Interviewer: The target is an HxlR family transcriptional regulator from Pseudomonadota.

Target sequence: MTRSNQISRSSCPVSCALDILGDKWTLLVVRDLIFFRKRYFGDFQNSPEKIATNILSDRLKKLEEGRILLRYRDPANARKVIYMPTEKCLDLVPPIMELLRWGAKYVPESDVHENLVQRFE

Starting minibinder: NKDEEFAEELDELLDLLADAYMALVTGEPDEDVEELIEEAGELIERLKEEADDVDEEGARLVRAYETAVNSLEEFYEELKEKREEKQQ

Computed backbone of the complex, before any changes:
Amino acid sequence: MTRSNQISRSSCPVSCALDILGDKWTLLVVRDLIFFRKRYFGDFQNSPEKIATNILSDRLKKLEEGRILLRYRDPANARKVIYMPTEKCLDLVPPIMELLRWGAKYVPESDVHENLVQRFE
Amino acid sequence: NKDEEFAEELDELLDLLADAYMALVTGEPDEDVEELIEEAGELIERLKEEADDVDEEGARLVRAYETAVNSLEEFYEELKEKREEKQQ
Repeated sequence: MTRSNQISRSSCPVSCALDILGDKWTLLVVRDLIFFRKRYFGDFQNSPEKIATNILSDRLKKLEEGRILLRYRDPANARKVIYMPTEKCLDLVPPIMELLRWGAKYVPESDVHENLVQRFE
Repeated sequence: NKDEEFAEELDELLDLLADAYMALVTGEPDEDVEELIEEAGELIERLKEEADDVDEEGARLVRAYETAVNSLEEFYEELKEKREEKQQ
């Protein structure tokens, strides 16, 4: 099959985006890269959500193949690789912020919700 | 060289974005958050002028950083407004 993209469930852009982003880990890896200063594989392993190494490796590879991340050798340490965001990656910041707003508003267990409540009170 | 300098400035911008986000969500003083956002904005404007000397992908990347910083600033302003409403 020259066009073996039968994995697409629908042409709806939300559905297409979820085919790429729609698991428990992918957007958290993006969050970590952009907001938590994580650049090296080992940095991402220190996730508070405790991502397994094989899952992390798979997600980073898929993000690189989709050109959401770039992977290159660290000029300061040639034995290490650095992950950096692309335009596609940075365009995920607005939707991540909307998820943060939703979580802060509706999920009482969220750490951001606790910080926001304490700051206002 | 220009490519290395541009890449270093983009790395600084990513650090500023991360610092501003963390200051915001941990409840640091408004002036600290605002200062980080302002620094990011100034670097973005400088990078816009430099991006034409690098390539078109660099220019699009700088605009994506700008969008990200604007999204964070909008969230900050929203939280600040809610805080001021409760103080009245």

Designer: The structures and every effect on binding here are computed predictions, not laboratory measurements.

Interviewer: Would L61Y with E78W count as affinity-maturing?

Designer: Yes, predicted affinity improves, and this becomes the parent sequence. Both sit in the binder's third helix. Y61 keeps leucine's contact with target T86 and adds E87. W78 trades a salt bridge to target R101 for packing against R101, A104 and K105, whose hydrocarbon portions can suit a broad ring. Binder L14 and D15 lose some contacts, and either replacement could account for the gain.

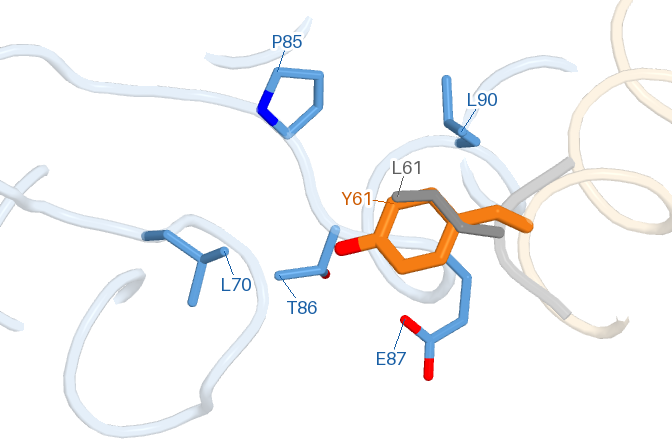
L61Y near target T86, E87 and L90, with the old side chain gray, the new one orange and target residues blue. Throughout, dashed lines are the polar contacts of just the one model drawn; only those that persist from model to model count as bonds in the text.

Interviewer: What happens to binding with E74D and R83L?

Designer: It is predicted to stay level, so the parent stands. Binder position 74 only grazes target R101 with either acid, while position 83, further along the third helix, exchanges target F120 for V117.

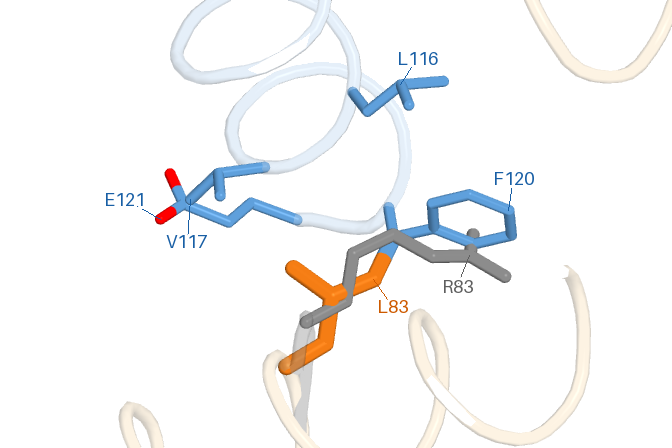
R83L near target L116, V117, F120 and E121.

Interviewer: Where does D11E with R83Y stand against the parent?

Designer: About level in predicted binding, and it isn't kept. In the binder's first helix, E11 loses a faint contact with target M84. Y83 packs against target V117, F120 and E121 and hydrogen-bonds to E121, yet these additions bring no apparent benefit.

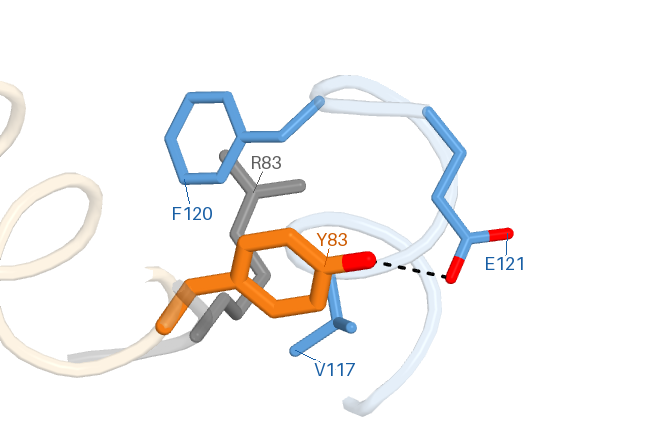
R83Y near target V117, F120 and E121.

Interviewer: Do Y21V and Y65F weaken or strengthen the grip?

Designer: They weaken it in the prediction. Binder Y21, in the first helix, spans target F35, F36 and M97, whereas the shorter valine reaches only F35. Binder L17 also loses F35. Since F65 preserves tyrosine's contact with target L90, I suspect the missing ring at 21.

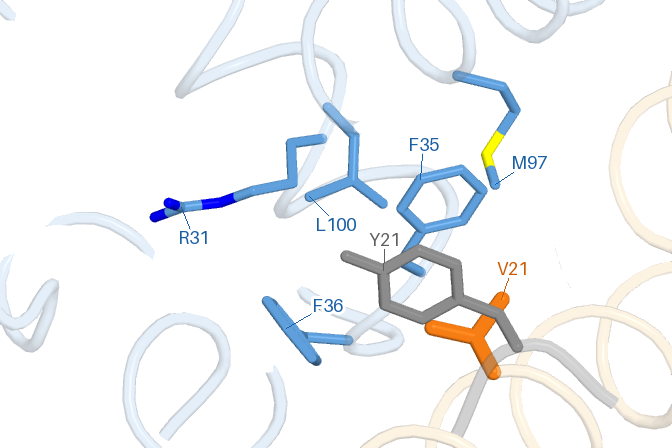
Y21V near target F35, F36, M97 and L100.

Interviewer: Would L17D with A18G mature affinity?

Designer: No, predicted affinity falls sharply. In the first helix, binder L17 rests on target F35, and A18 on F35 and R37. Their replacements hardly reach F35. Aspartate puts charge beside a hydrophobic ring, and glycine can loosen a helix, so both may contribute.

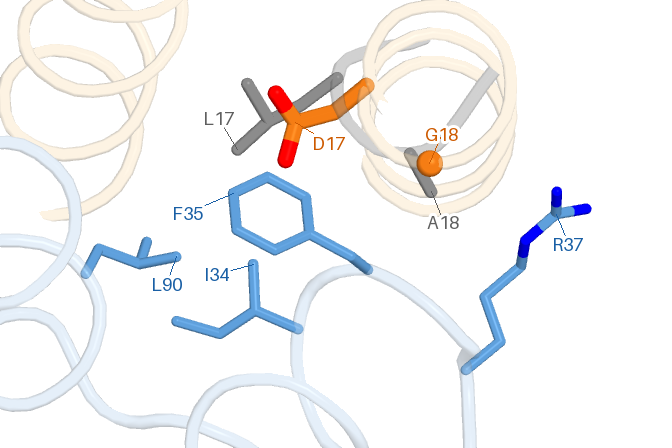
L17D and A18G near target I34, F35, R37 and L90.

Interviewer: How does binding respond to W78Y and L79Q?

Designer: It is expected to deteriorate. Binder Y78 keeps target R101 but loses A104 and K105. Next door, polar Q79 only brushes target A104 and V112, where leucine packs against V112. Reduced hydrophobic coverage is a plausible cause.

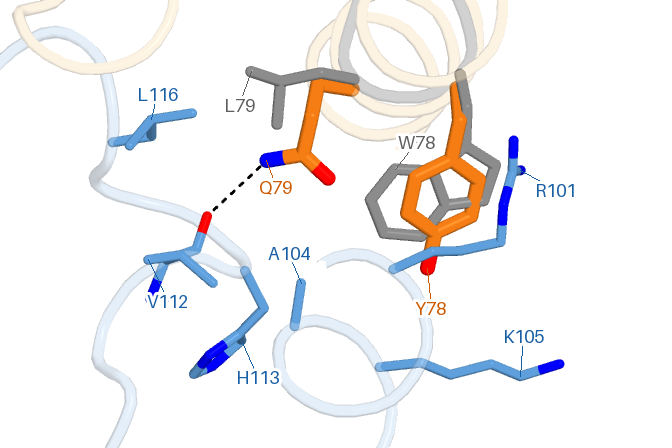
W78Y and L79Q near target R101, A104, K105 and V112.

Interviewer: Where does G27A with F75E rank?

Designer: Behind the parent in predicted binding. Binder loop position 27 loses only faint contacts. In the third helix, F75 lies against target M97, L100, R101 and V112. Glutamate gains a salt bridge to R101 but gives up M97 and V112, probably a poor trade on such a nonpolar patch.

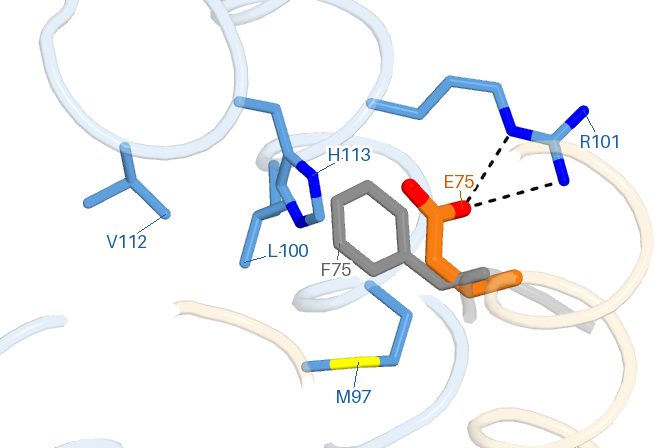
F75E near target M97, L100, R101 and V112.

Interviewer: Do T26K and K86L alter the grip?

Designer: The modelled grip is essentially unchanged, so the parent stays. Binder position 26, ending the first helix, loses a backbone hydrogen bond to target R119, and position 86 loses a salt bridge to target E121. Both look dispensable, although binder V25 gains a contact with target V112 that might compensate.

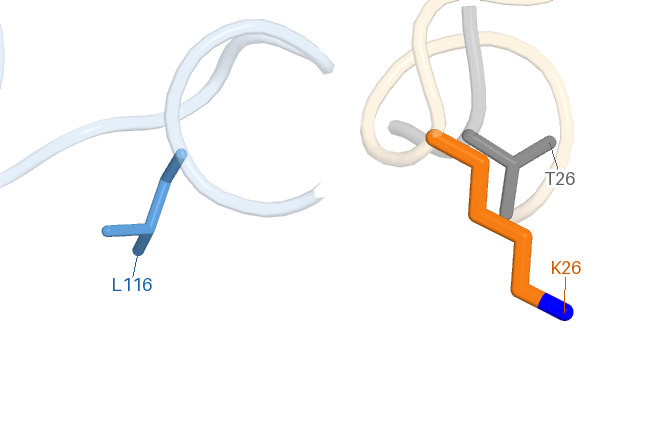
T26K near target L116.

Interviewer: Are T67R and E74Q affinity-maturing?

Designer: Yes, predicted affinity rises, and this is the new parent sequence. In the third helix, binder T67 merely skims target P94, while the long, positive arginine forms a salt bridge with target D91. Q74 loses a marginal contact with target R101. The bridge is the likelier explanation, but neither replacement appears alone.

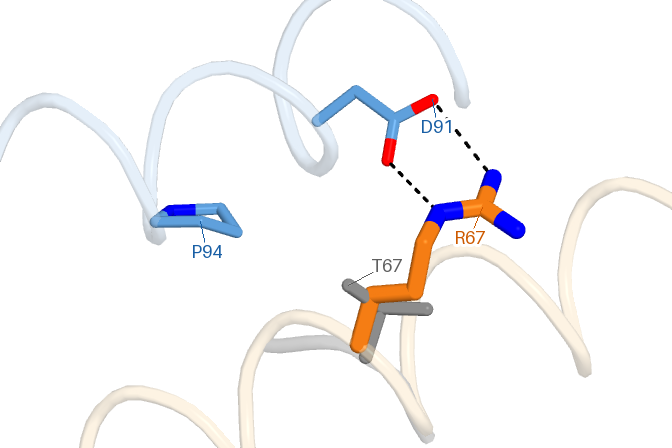
T67R near target D91 and P94.

Interviewer: What do L17F and R83I do to binding?

Designer: Predicted binding deteriorates badly. Binder F17 adds target I34 and V93 to its F35 contact, but neighboring A18 loses F35. I83 picks up target V117, where arginine has no steady partner. The bulky ring at 17 may disturb a close fit despite touching more residues.

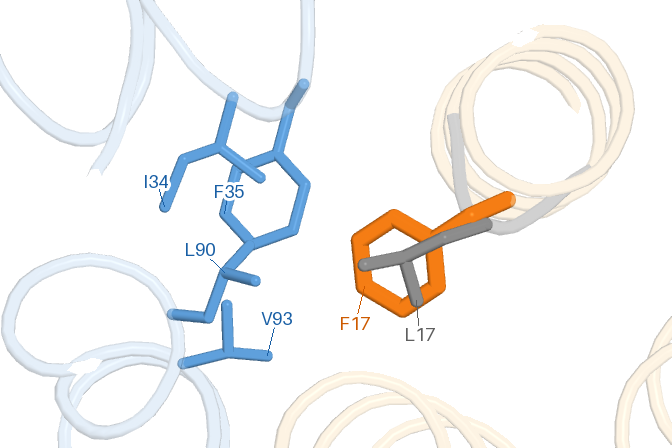
L17F near target I34, F35, L90 and V93.

Interviewer: Where does R83I with K86L stand?

Designer: Level with the parent in predicted binding, and it isn't carried forward. Binder I83 packs against target L116, V117 and F120, while position 86 has no steady contact either way. That R83I is tolerated here points toward L17F as the cause of the previous loss.

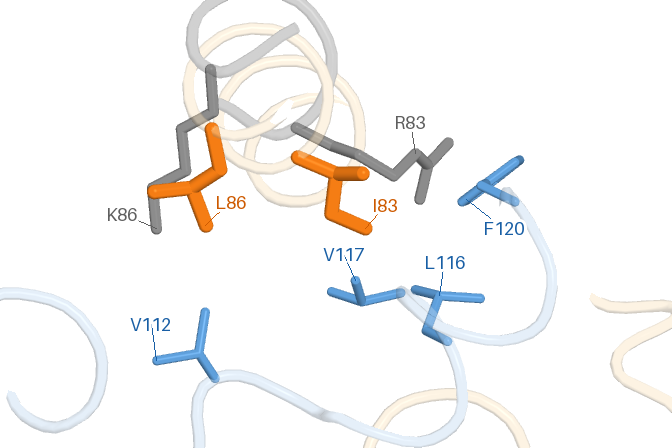
R83I and K86L near target V112, L116, V117 and F120.

Interviewer: Do S71R and F75K tighten or loosen the grip?

Designer: The predicted grip is far weaker, and the variant has no reliable placement, so its contacts are unknown. In the parent, small binder S71 sits against target P94 and M97, one helical turn from F75. Two long, positive side chains may fit poorly on this largely hydrophobic surface, near target R101.

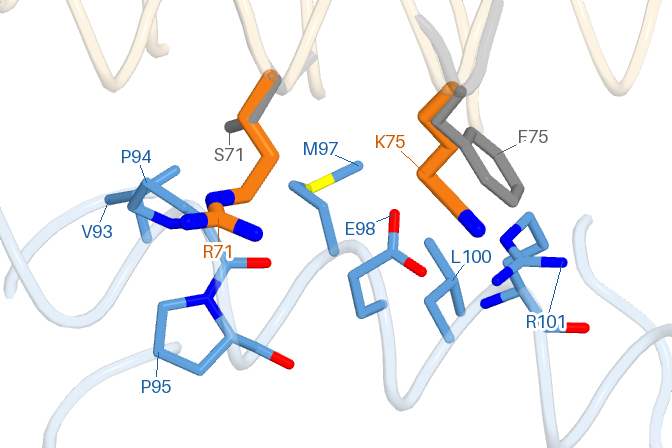
S71R and F75K, laid onto the parent's pose, near target P94, M97, L100 and R101.

Interviewer: Would R60T with W78Q mature affinity?

Designer: No, predicted affinity erodes. Binder T60, in the third helix, still touches target E87 but loses arginine's salt bridge. Q78 scarcely reaches target R101 and loses A104 and K105, and binder Y61 loses target L90. The blame can't be divided, though both variants lacking the parent's tryptophan fare worse.

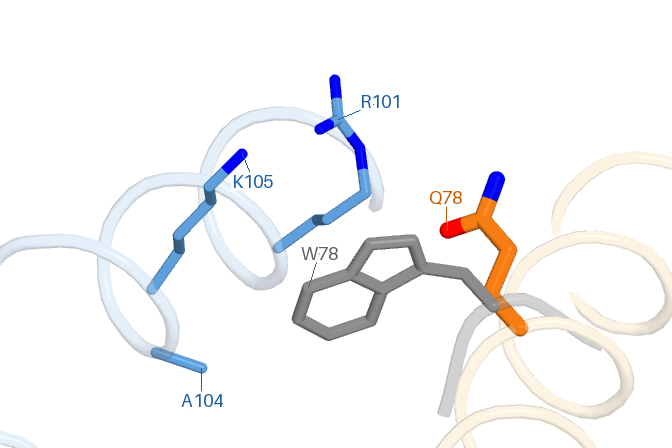
W78Q near target R101, A104 and K105.

Interviewer: What happens to binding with A64N and Y65Q?

Designer: It drops steeply in the prediction. Binder A64, in the third helix, fits against target E87 and L90. Asparagine leaves L90, touching D91 and hydrogen-bonding to the E87 backbone. Q65 still contacts L90, but without a ring. Surrounding that leucine with polar amides is probably costly.

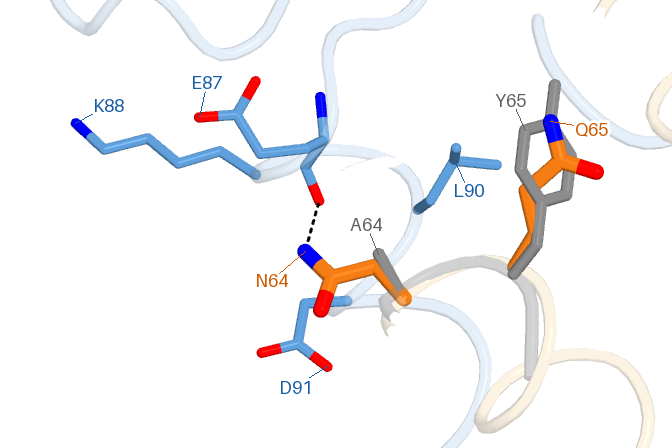
A64N and Y65Q near target E87, L90 and D91.

Interviewer: How does G27V with S71A compare with the parent?

Designer: Predicted binding is about the same, so the parent stays. Binder V27 firms up a loop contact with target H113. A71 packs against target P94 and M97 just as serine does, suggesting that small size matters more here than the hydroxyl.

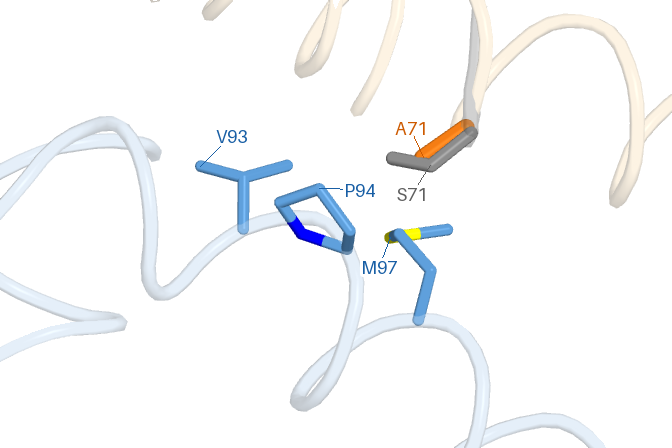
S71A near target V93, P94 and M97.

Interviewer: Do Y21K and V25A weaken or strengthen the grip?

Designer: They are predicted to weaken it. Binder K21 keeps target F35 and M97 but loses F36, as valine does. One turn along, A25 retains target L116 and the backbone hydrogen bond to H113 but loses V112. Both shed nonpolar contact, so either may be responsible.

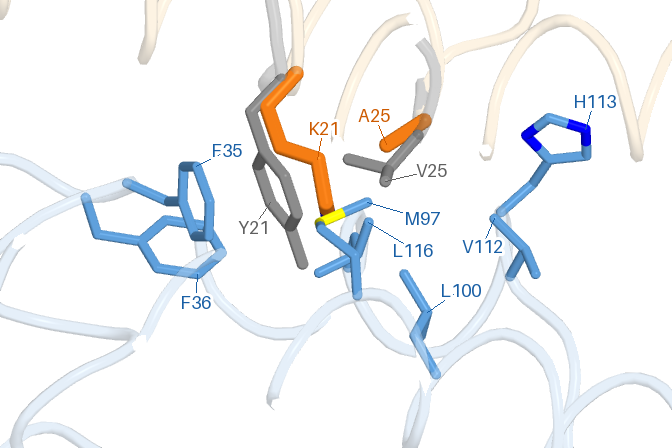
Y21K and V25A near target F35, F36, M97, V112 and L116.

Interviewer: Which design comes out best overall?

Designer: The one carrying L61Y, T67R, E74Q and E78W. It is predicted to bind better than the start, with a confidently modelled interface.

Final sequence: NKDEEFAEELDELLDLLADAYMALVTGEPDEDVEELIEEAGELIERLKEEADDVDEEGARYVRAYERAVNSLEQFYEWLKEKREEKQQ

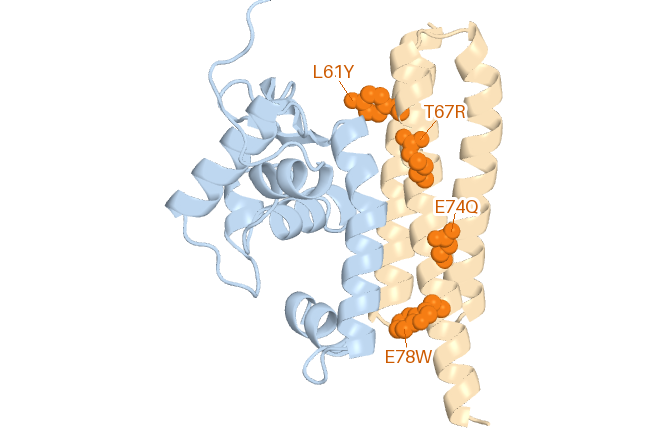
The final complex, with the target pale blue, the binder pale orange and side chains that differ from the start as orange spheres.

Interviewer: What does this target want from a binder?

Designer: The predictions favor hydrophobic packing from two helices, though paired replacements make individual preferences inferences. On the binder's first helix, they favor L17 and A18 against target F35, an aromatic at 21 spanning F35, F36 and M97, and V25 against V112 and L116.

On the third helix, they favor A64 and an aromatic at 65 beside target L90, a small residue at 71, F75 over M97 and L100, and W78 across R101, A104 and K105. The best design also has Y61 against target T86, E87 and L90, with salt bridges from binder R60, R67 and D19 to target E87, D91 and R37 respectively.

The predictions disfavor charge at binder positions 17, 21 and 75, extra bulk at 17 or 71, polar amides at 64 and 65, and smaller side chains at 21 or 78. Added contacts at 27 and 83 bring no predicted gain.